# Side-chain replacements in a minibinder for a Sphingomonas ABM domain protein

The surface covered on this target, an ABM domain-containing protein from Sphingomonas, has two parts. A helical stretch presents leucines and phenylalanines among polar side chains, and neighboring strands offer a mix of hydrophobic and small polar residues. The binder is a helical protein of 92 residues. All structures and binding effects described here come from computation and would have to be checked at the bench.

Target sequence: MTDTPTILIYAKYHIQPGDVEAFRDVALRMAHAARLRDGCVFLDVTEEVGAAGTFRLIEAWRDQAALSAHLSTPDFQSVFEEAGKLGIIDRQADAYSISGRATLDMPS

Starting binder sequence: QSLREEFLENLREAGAGLEPGKRREFERFIEENKGLPLQELLDRAEEYVRRFKEKHGDGDFKNFAFLIMVKLLIIMTRHAAARAAAASGASQ

Folding the sequences together gives this model.
Amino acid sequence: MTDTPTILIYAKYHIQPGDVEAFRDVALRMAHAARLRDGCVFLDVTEEVGAAGTFRLIEAWRDQAALSAHLSTPDFQSVFEEAGKLGIIDRQADAYSISGRATLDMPS
Amino acid sequence: QSLREEFLENLREAGAGLEPGKRREFERFIEENKGLPLQELLDRAEEYVRRFKEKHGDGDFKNFAFLIMVKLLIIMTRHAAARAAAASGASQ
């Protein structure tokens, strides 16, 4: 990856127990659709250890135009609307403007 | 093209996906505020986003996409404006 992202999206979802498996499927499909887009640097879908039904989507986008194009695709719109039919107890989403990235060495 | 003009152009684009009534309301907001200095325009846009979310929510896809894009435009424009001011070495 040669691009430094300029946008980070952090989204957190709390899902009703009965809809957790359905939401897991939808979240993975949202991630797959995003990863195919030009300008998606990465997108991670995670579940919180010990807290079933708590999901996070962490997305890094090259620029605003790339994110806007993604949000405009029918594939993403369809999966987003499907997610909206599920029991979302709570949802938070934040955007961050990124001024730099450094990869840290990890000891072995 | 100035940051202010770029911001206004991007705002119109962000609102293009809204349902017609909401889109017209947002376009009216833009027309009423387009003459303001950039900092005041950014403040007004931030307030608009808060009121829009309070009134319409963010569960509908078009509302969600609109809110995300306008919030991003505000943050990125504030950042660009701060960098431009620092680069110019504005005097007292």
């Amino acid at each position: 990856m040669t691009d430094t992202p300029t946008i980070l999206i952090y989204a957190k979802y709390h899902i009703q127990p009965g809809d957790v498996e359905a939401f897991r499927d939808v979240a993975l499909r949202m991630a797959h659709a995003a990863r195919l887009r030009d300008g998606c640097v990465f997108l991670d879908v995670t579940e919180e250890v010990g807290a079933a039904g708590t999901f996070r989507l962490i997305e890094a986008w090259r620029d605003q135009a790339a994110l806007s194009a993604h949000l405009s695709t029918p594939d993403f719109q369809s999966v987003f609307e499907e997610a909206g039919k599920l029991g979302i107890i709570d949802r938070q989403a934040d955007a961050y403007s990124i001024s730099g990235r450094a990869t840290l060495d990890m000891p072995s | 093209q100035s940051l202010r003009e770029e911001f206004l152009e991007n705002l119109r684009e962000a609102g293009a996906g809204l349902e017609p009534g909401k889109r017209r309301e947002f376009e009216r907001f833009i027309e009423e505020n387009k003459g303001l200095p950039l900092q005041e325009l950014l403040d007004r846009a931030e307030e608009y986003v808060r009121r829009f979310k309070e009134k319409h929510g963010d569960g509908d896809f078009k509302n969600f996409a609109f809110l995300i894009m306008v919030k991003l435009l505000i943050i990125m424009t504030r950042h660009a404006a701060a960098r431009a001011a620092a680069a110019s070495g504005a005097s007292q």

Each round makes one or more replacements in the working design, meaning the best binder so far, and is judged against it.

## Round 1: L73S

L73S, in binder helix 4, is expected to reduce affinity. It trades a hydrophobic side chain for a small hydroxyl group. Neither the starting design nor the variant can be placed reliably on the target, so contacts cannot explain the result. The starting design stays.

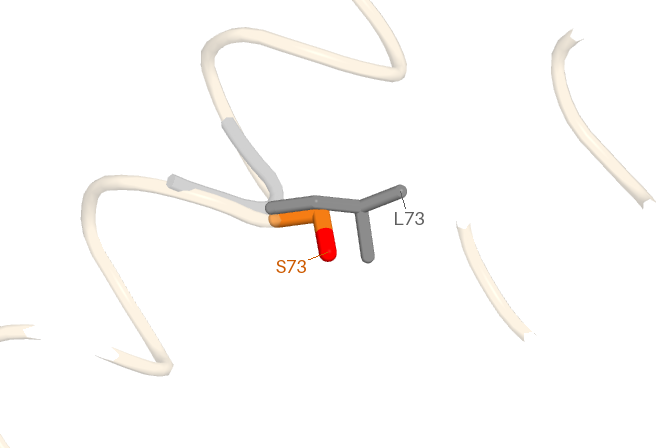
L73S is shown with the old binder laid onto the new pose, old side chain gray and new one orange, with no target residue near enough to draw in blue. Dashes in these pictures mark polar contacts in a single prediction; some don't hold up in repeat predictions, and the text doesn't count them.

## Round 2: H79F

Predicted affinity is essentially unchanged by H79F, farther along helix 4. A nonpolar ring replaces a polar one, and the binding geometry remains uncertain. The replacement is not kept.

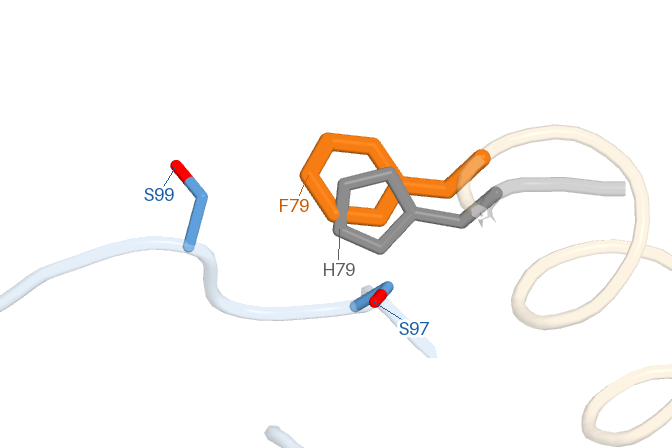
H79F is shown beside target S97 and S99.

## Round 3: I68A

I68A, also in helix 4, is computed to be favorable. The binder now takes a well-defined position, in which its A68 just grazes target L71. Since alanine contributes so little contact, a reasonable inference is that the bulkier isoleucine keeps the helix from settling against the target. This variant becomes the working design.

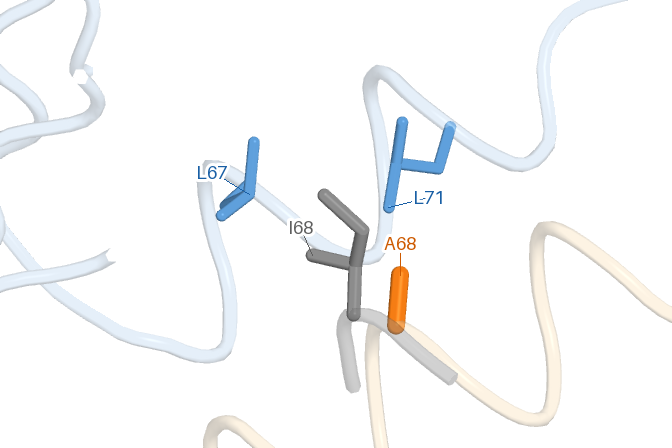
I68A is shown with target L67 and L71.

## Round 4: L73E

With L73E, predicted affinity falls. In the working design, binder L73 rests against target Q64, whereas the glutamate variant has no dependable placement. A long, charged side chain may be costly to accommodate here, and leucine stays.

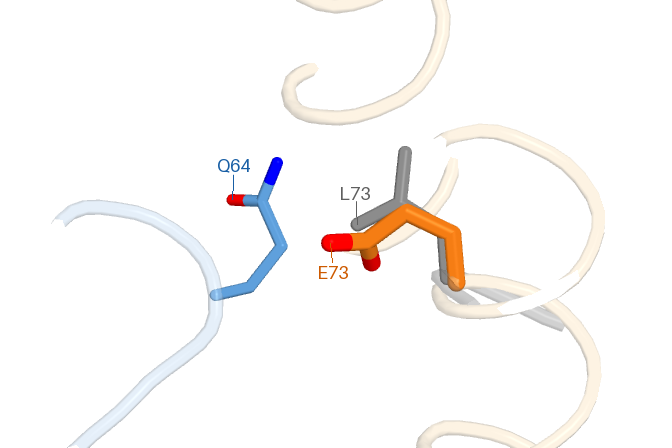
L73E is shown next to target Q64.

## Round 5: N10Y/F64R

N10Y/F64R is predicted to be very harmful. Beforehand, N10 in binder helix 1 lightly brushes target Q64, and F64 in helix 4 lies against target F80. Afterward, the complex is poorly defined. Putting a charge against an aromatic surface is a plausible cause, but the larger residue at position 10 may also matter. Neither replacement is kept.

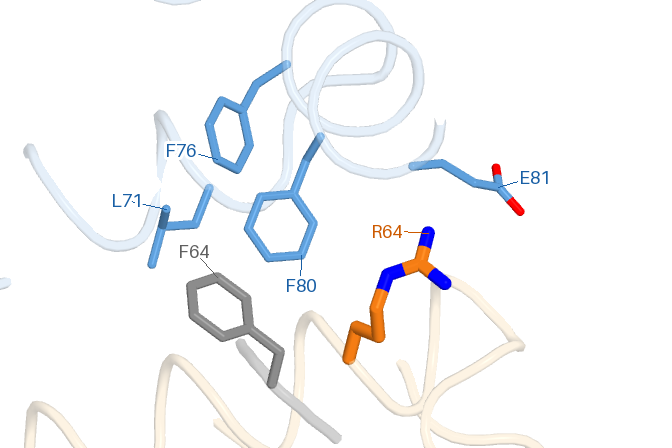
F64R is shown with target L71, F76, F80 and E81.

## Round 6: M76Y/H79L

The helix 4 pair M76Y/H79L is computed to be unfavorable. Binder M76 sits against target I7 and Q64, while binder H79 hydrogen-bonds to target S97 and also contacts S99. The variant has no clear binding mode. Tyrosine may be too bulky and leucine cannot form the side-chain hydrogen bond, but their effects are not separable. The working design stands.

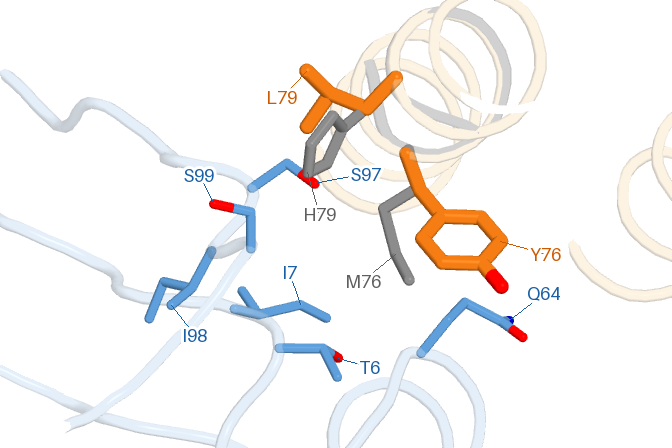
M76Y/H79L is laid onto the earlier design's pose, with target T6, I7, Q64, S97, I98 and S99.

## Round 7: F64V

F64V is expected to reduce affinity. Without the ring that meets target F80, the binder no longer docks in a reliable way. Valine is still hydrophobic, so this single replacement suggests that the position needs the reach or flat shape of phenylalanine, which is retained.

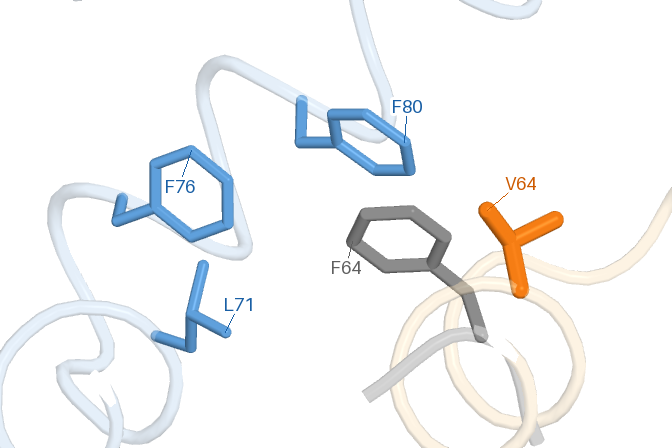
F64V is shown with target L71, F76 and F80.

## Round 8: F64M/I75Q

Predicted affinity falls with F64M/I75Q, both in helix 4. The pair removes the ring that contacts target F80 and makes binder position 75 polar, where isoleucine skims target A95 and S97. The new contacts are uncertain. The result fits a preference for phenylalanine at binder position 64, although either change could be responsible, and both are dropped.

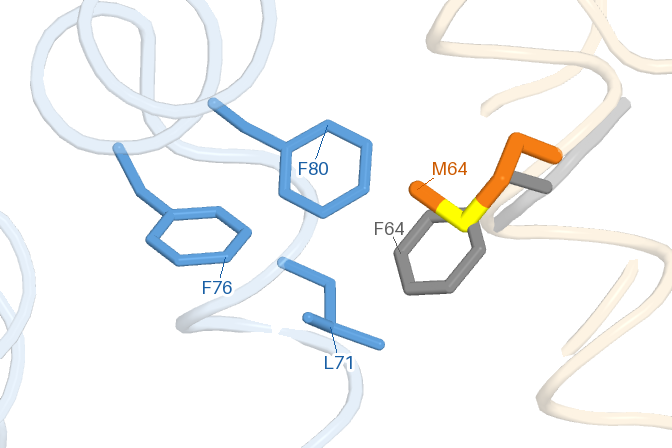
F64M is shown near target L71, F76 and F80.

## Round 9: L73S/H79D

L73S/H79D is expected to enhance affinity greatly. Binder S73 forms a hydrogen bond with target Q64, where leucine offered only packing. Binder D79 keeps the hydrogen bond and packing that histidine made with target S97, but gives up S99. Both short polar side chains seem well matched to their amide and hydroxyl partners.

L73S alone is computed to be unfavorable in round 1, but that binder still has I68, so the comparison cannot divide the credit here. Both replacements enter the working design.

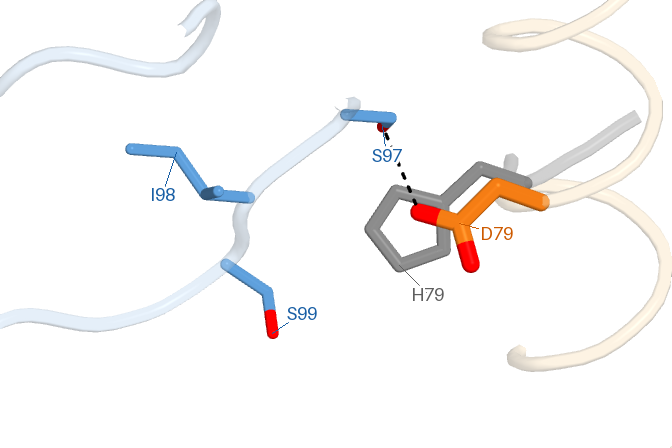
H79D is shown with target S97, I98 and S99.

## Round 10: R83P

R83P, late in helix 4, is predicted to be harmful. Binder R83 leans on target S99, while proline makes no lasting contact. Proline also lacks the backbone NH that a helix uses for hydrogen bonding, so local distortion may add to the loss. Arginine remains.

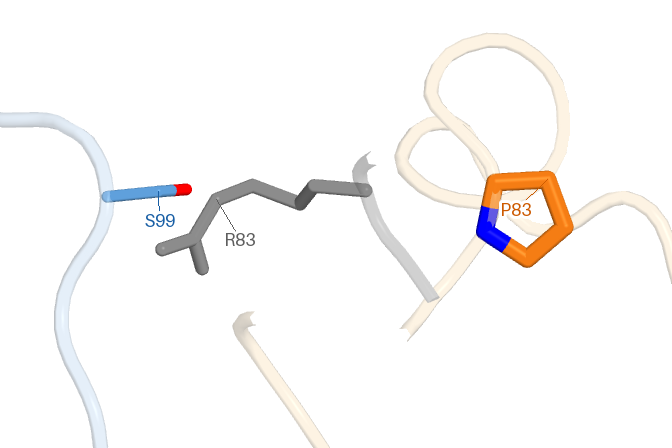
R83P is shown beside target S99.

## Round 11: M76D

Predicted affinity falls sharply with M76D. Binder M76 packs against target I7, Q64 and S97. Aspartate instead hydrogen-bonds to Q64 and S97 and leaves I7, while binder D79 loses both its bond and its packing with target S97. The new hydrogen bonds apparently cannot repay the lost nonpolar contact and the disruption of a neighbor. Methionine is kept.

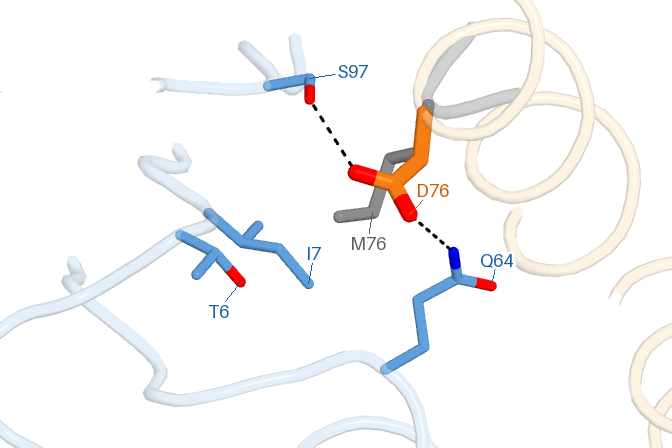
M76D is shown among target T6, I7, Q64 and S97.

## Round 12: L72F/D79E

L72F/D79E, in helix 4, is computed to be strongly unfavorable. Binder L72 contacts target I7 and Q64, whereas F72 meets I7 and A95. Binder E79 loses the aspartate's hold on target S97 and finds no stable partner.

The whole binder also shifts. Its K62 reaches target Q77 and its M69 backbone bonds to target Q64, but binder M69, S73 and M76 lose their respective interactions with target S68, Q64 and I7. Both new side chains are larger, and either may push the helix out of position. The pair is set aside.

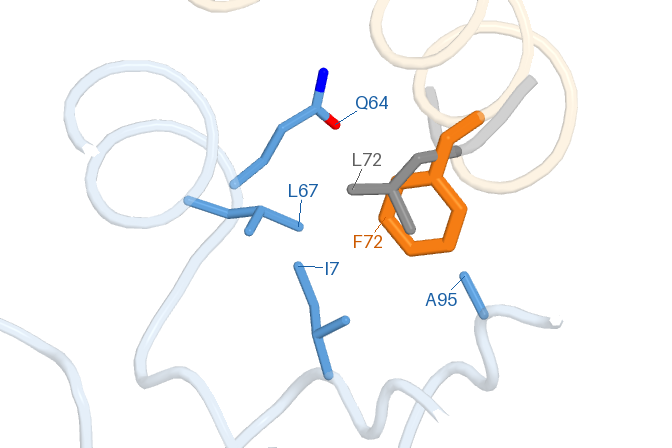
L72F is shown with target I7, Q64, L67 and A95.

## Round 13: M69A

M69A, in helix 4, is expected to reduce affinity. The binder's methionine spreads across target L67, S68 and L71, while alanine makes only glancing contact with target Q64 and S68. Binder L72 picks up target L67, but this seems too little to make up for a long, flexible hydrophobic side chain. The working design keeps M69.

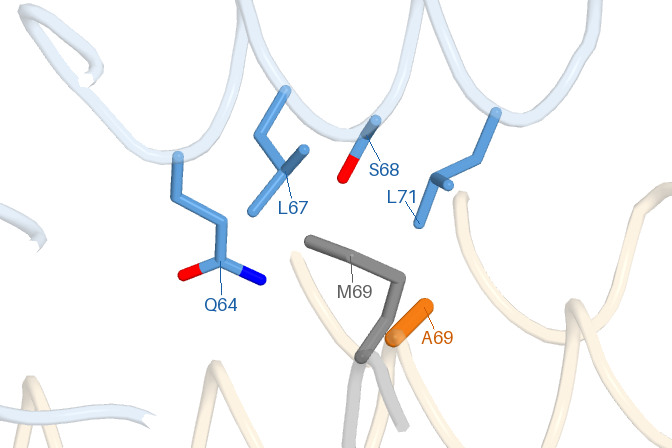
M69A is shown with target Q64, L67, S68 and L71.

## Round 14: D79T

D79T is predicted to be harmful. Threonine still touches target S97 but lacks the aspartate's hydrogen bond to it. This suggests that the bond is useful in this design, although threonine's branched shape may also sit poorly in the helix. Aspartate stays.

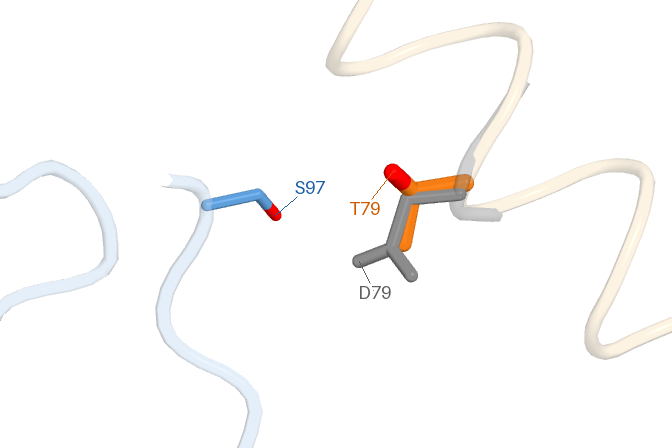
D79T is shown next to target S97.

## Round 15: I75L

Predicted affinity rises with I75L. Isoleucine only just reaches target A95 and S97, whereas leucine lies against A95, Y96 and S97. The two side chains are isomers, so shape is the likely explanation: branching farther from the backbone appears to fit this strand better, and it generally suits a helix. I75L is carried forward.

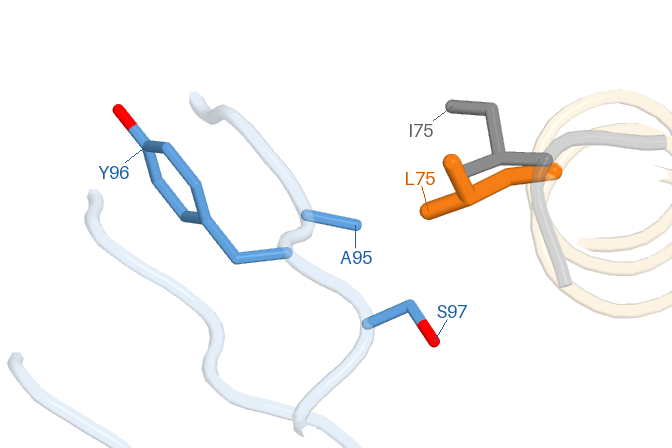
I75L is shown with target A95, Y96 and S97.

## Round 16: F61A/L72V

F61A/L72V is predicted to be helpful. At the start of helix 4, binder F61 contacts target F76, Q77 and F80. Its successor A61 contacts target Q77, F80 and E81, and hydrogen-bonds to E81 through its backbone. Binder V72 keeps the leucine's contact with target Q64 but loses I7.

Elsewhere, binder N10 gains a hydrogen bond to target Q64, and binder A65 meets target L71. Binder D60 also comes close to target E81, a potentially repulsive pairing. Smaller side chains may let the binder seat more closely, though neither replacement is tested alone. Both are kept.

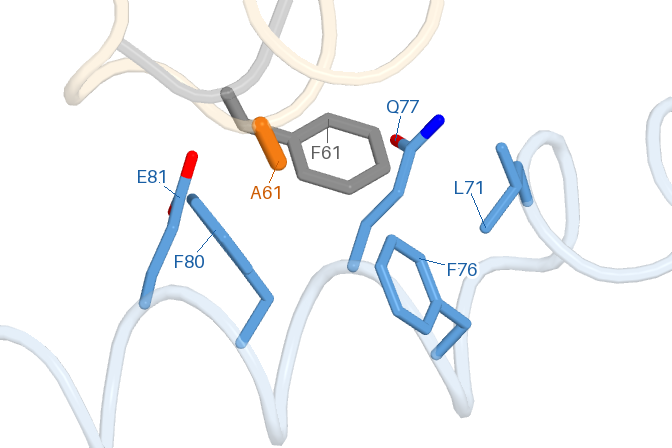
F61A is shown with target L71, F76, Q77, F80 and E81.

## The resulting design: F61A/I68A/L72V/L73S/I75L/H79D

The design from round 16 is the best of the series. Its predicted affinity is far higher than that of the starting design, and its interface is modelled with confidence.

Final binder sequence: QSLREEFLENLREAGAGLEPGKRREFERFIEENKGLPLQELLDRAEEYVRRFKEKHGDGDAKNFAFLAMVKVSILMTRDAAARAAAASGASQ

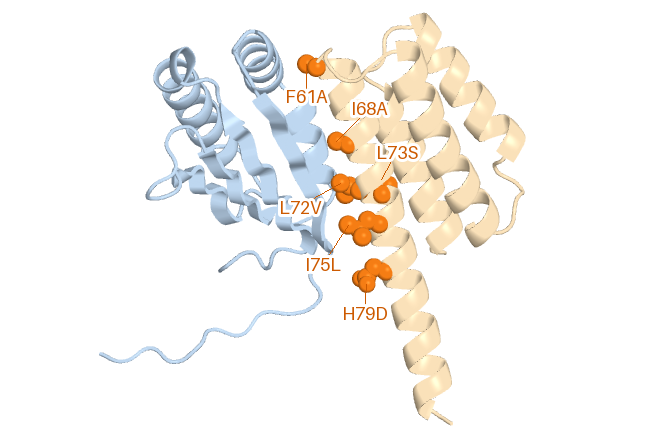
The whole complex is shown with the target pale blue, the binder pale orange and side chains that differ from the start as orange spheres.

## What this target wants from a binder

The predictions favor an interface carried by helix 4, with substantial hydrophobic side chains at selected positions. Binder F64 supplies a ring against target F76 and F80, and binder M69 spans the target helix from Q64 to L71. On the strands, binder L75 covers target A95 to S97, while binder M76 reaches target T6 and I7.

Short polar side chains are favored opposite polar partners, with binder S73 and N10 bonding to target Q64, and binder D79 to target S97. Small residues appear to give the helix room: alanine at binder position 68 and, as a pair, alanine at 61 with valine at 72.

The predictions argue against shrinking binder F64 or M69, placing an acid at 73 or 76, putting threonine at 79 or proline at 83, and enlarging 72 and 79 together. Overall, they favor side chains sized to the local space, and hydrogen bonds that leave the main hydrophobic contacts intact.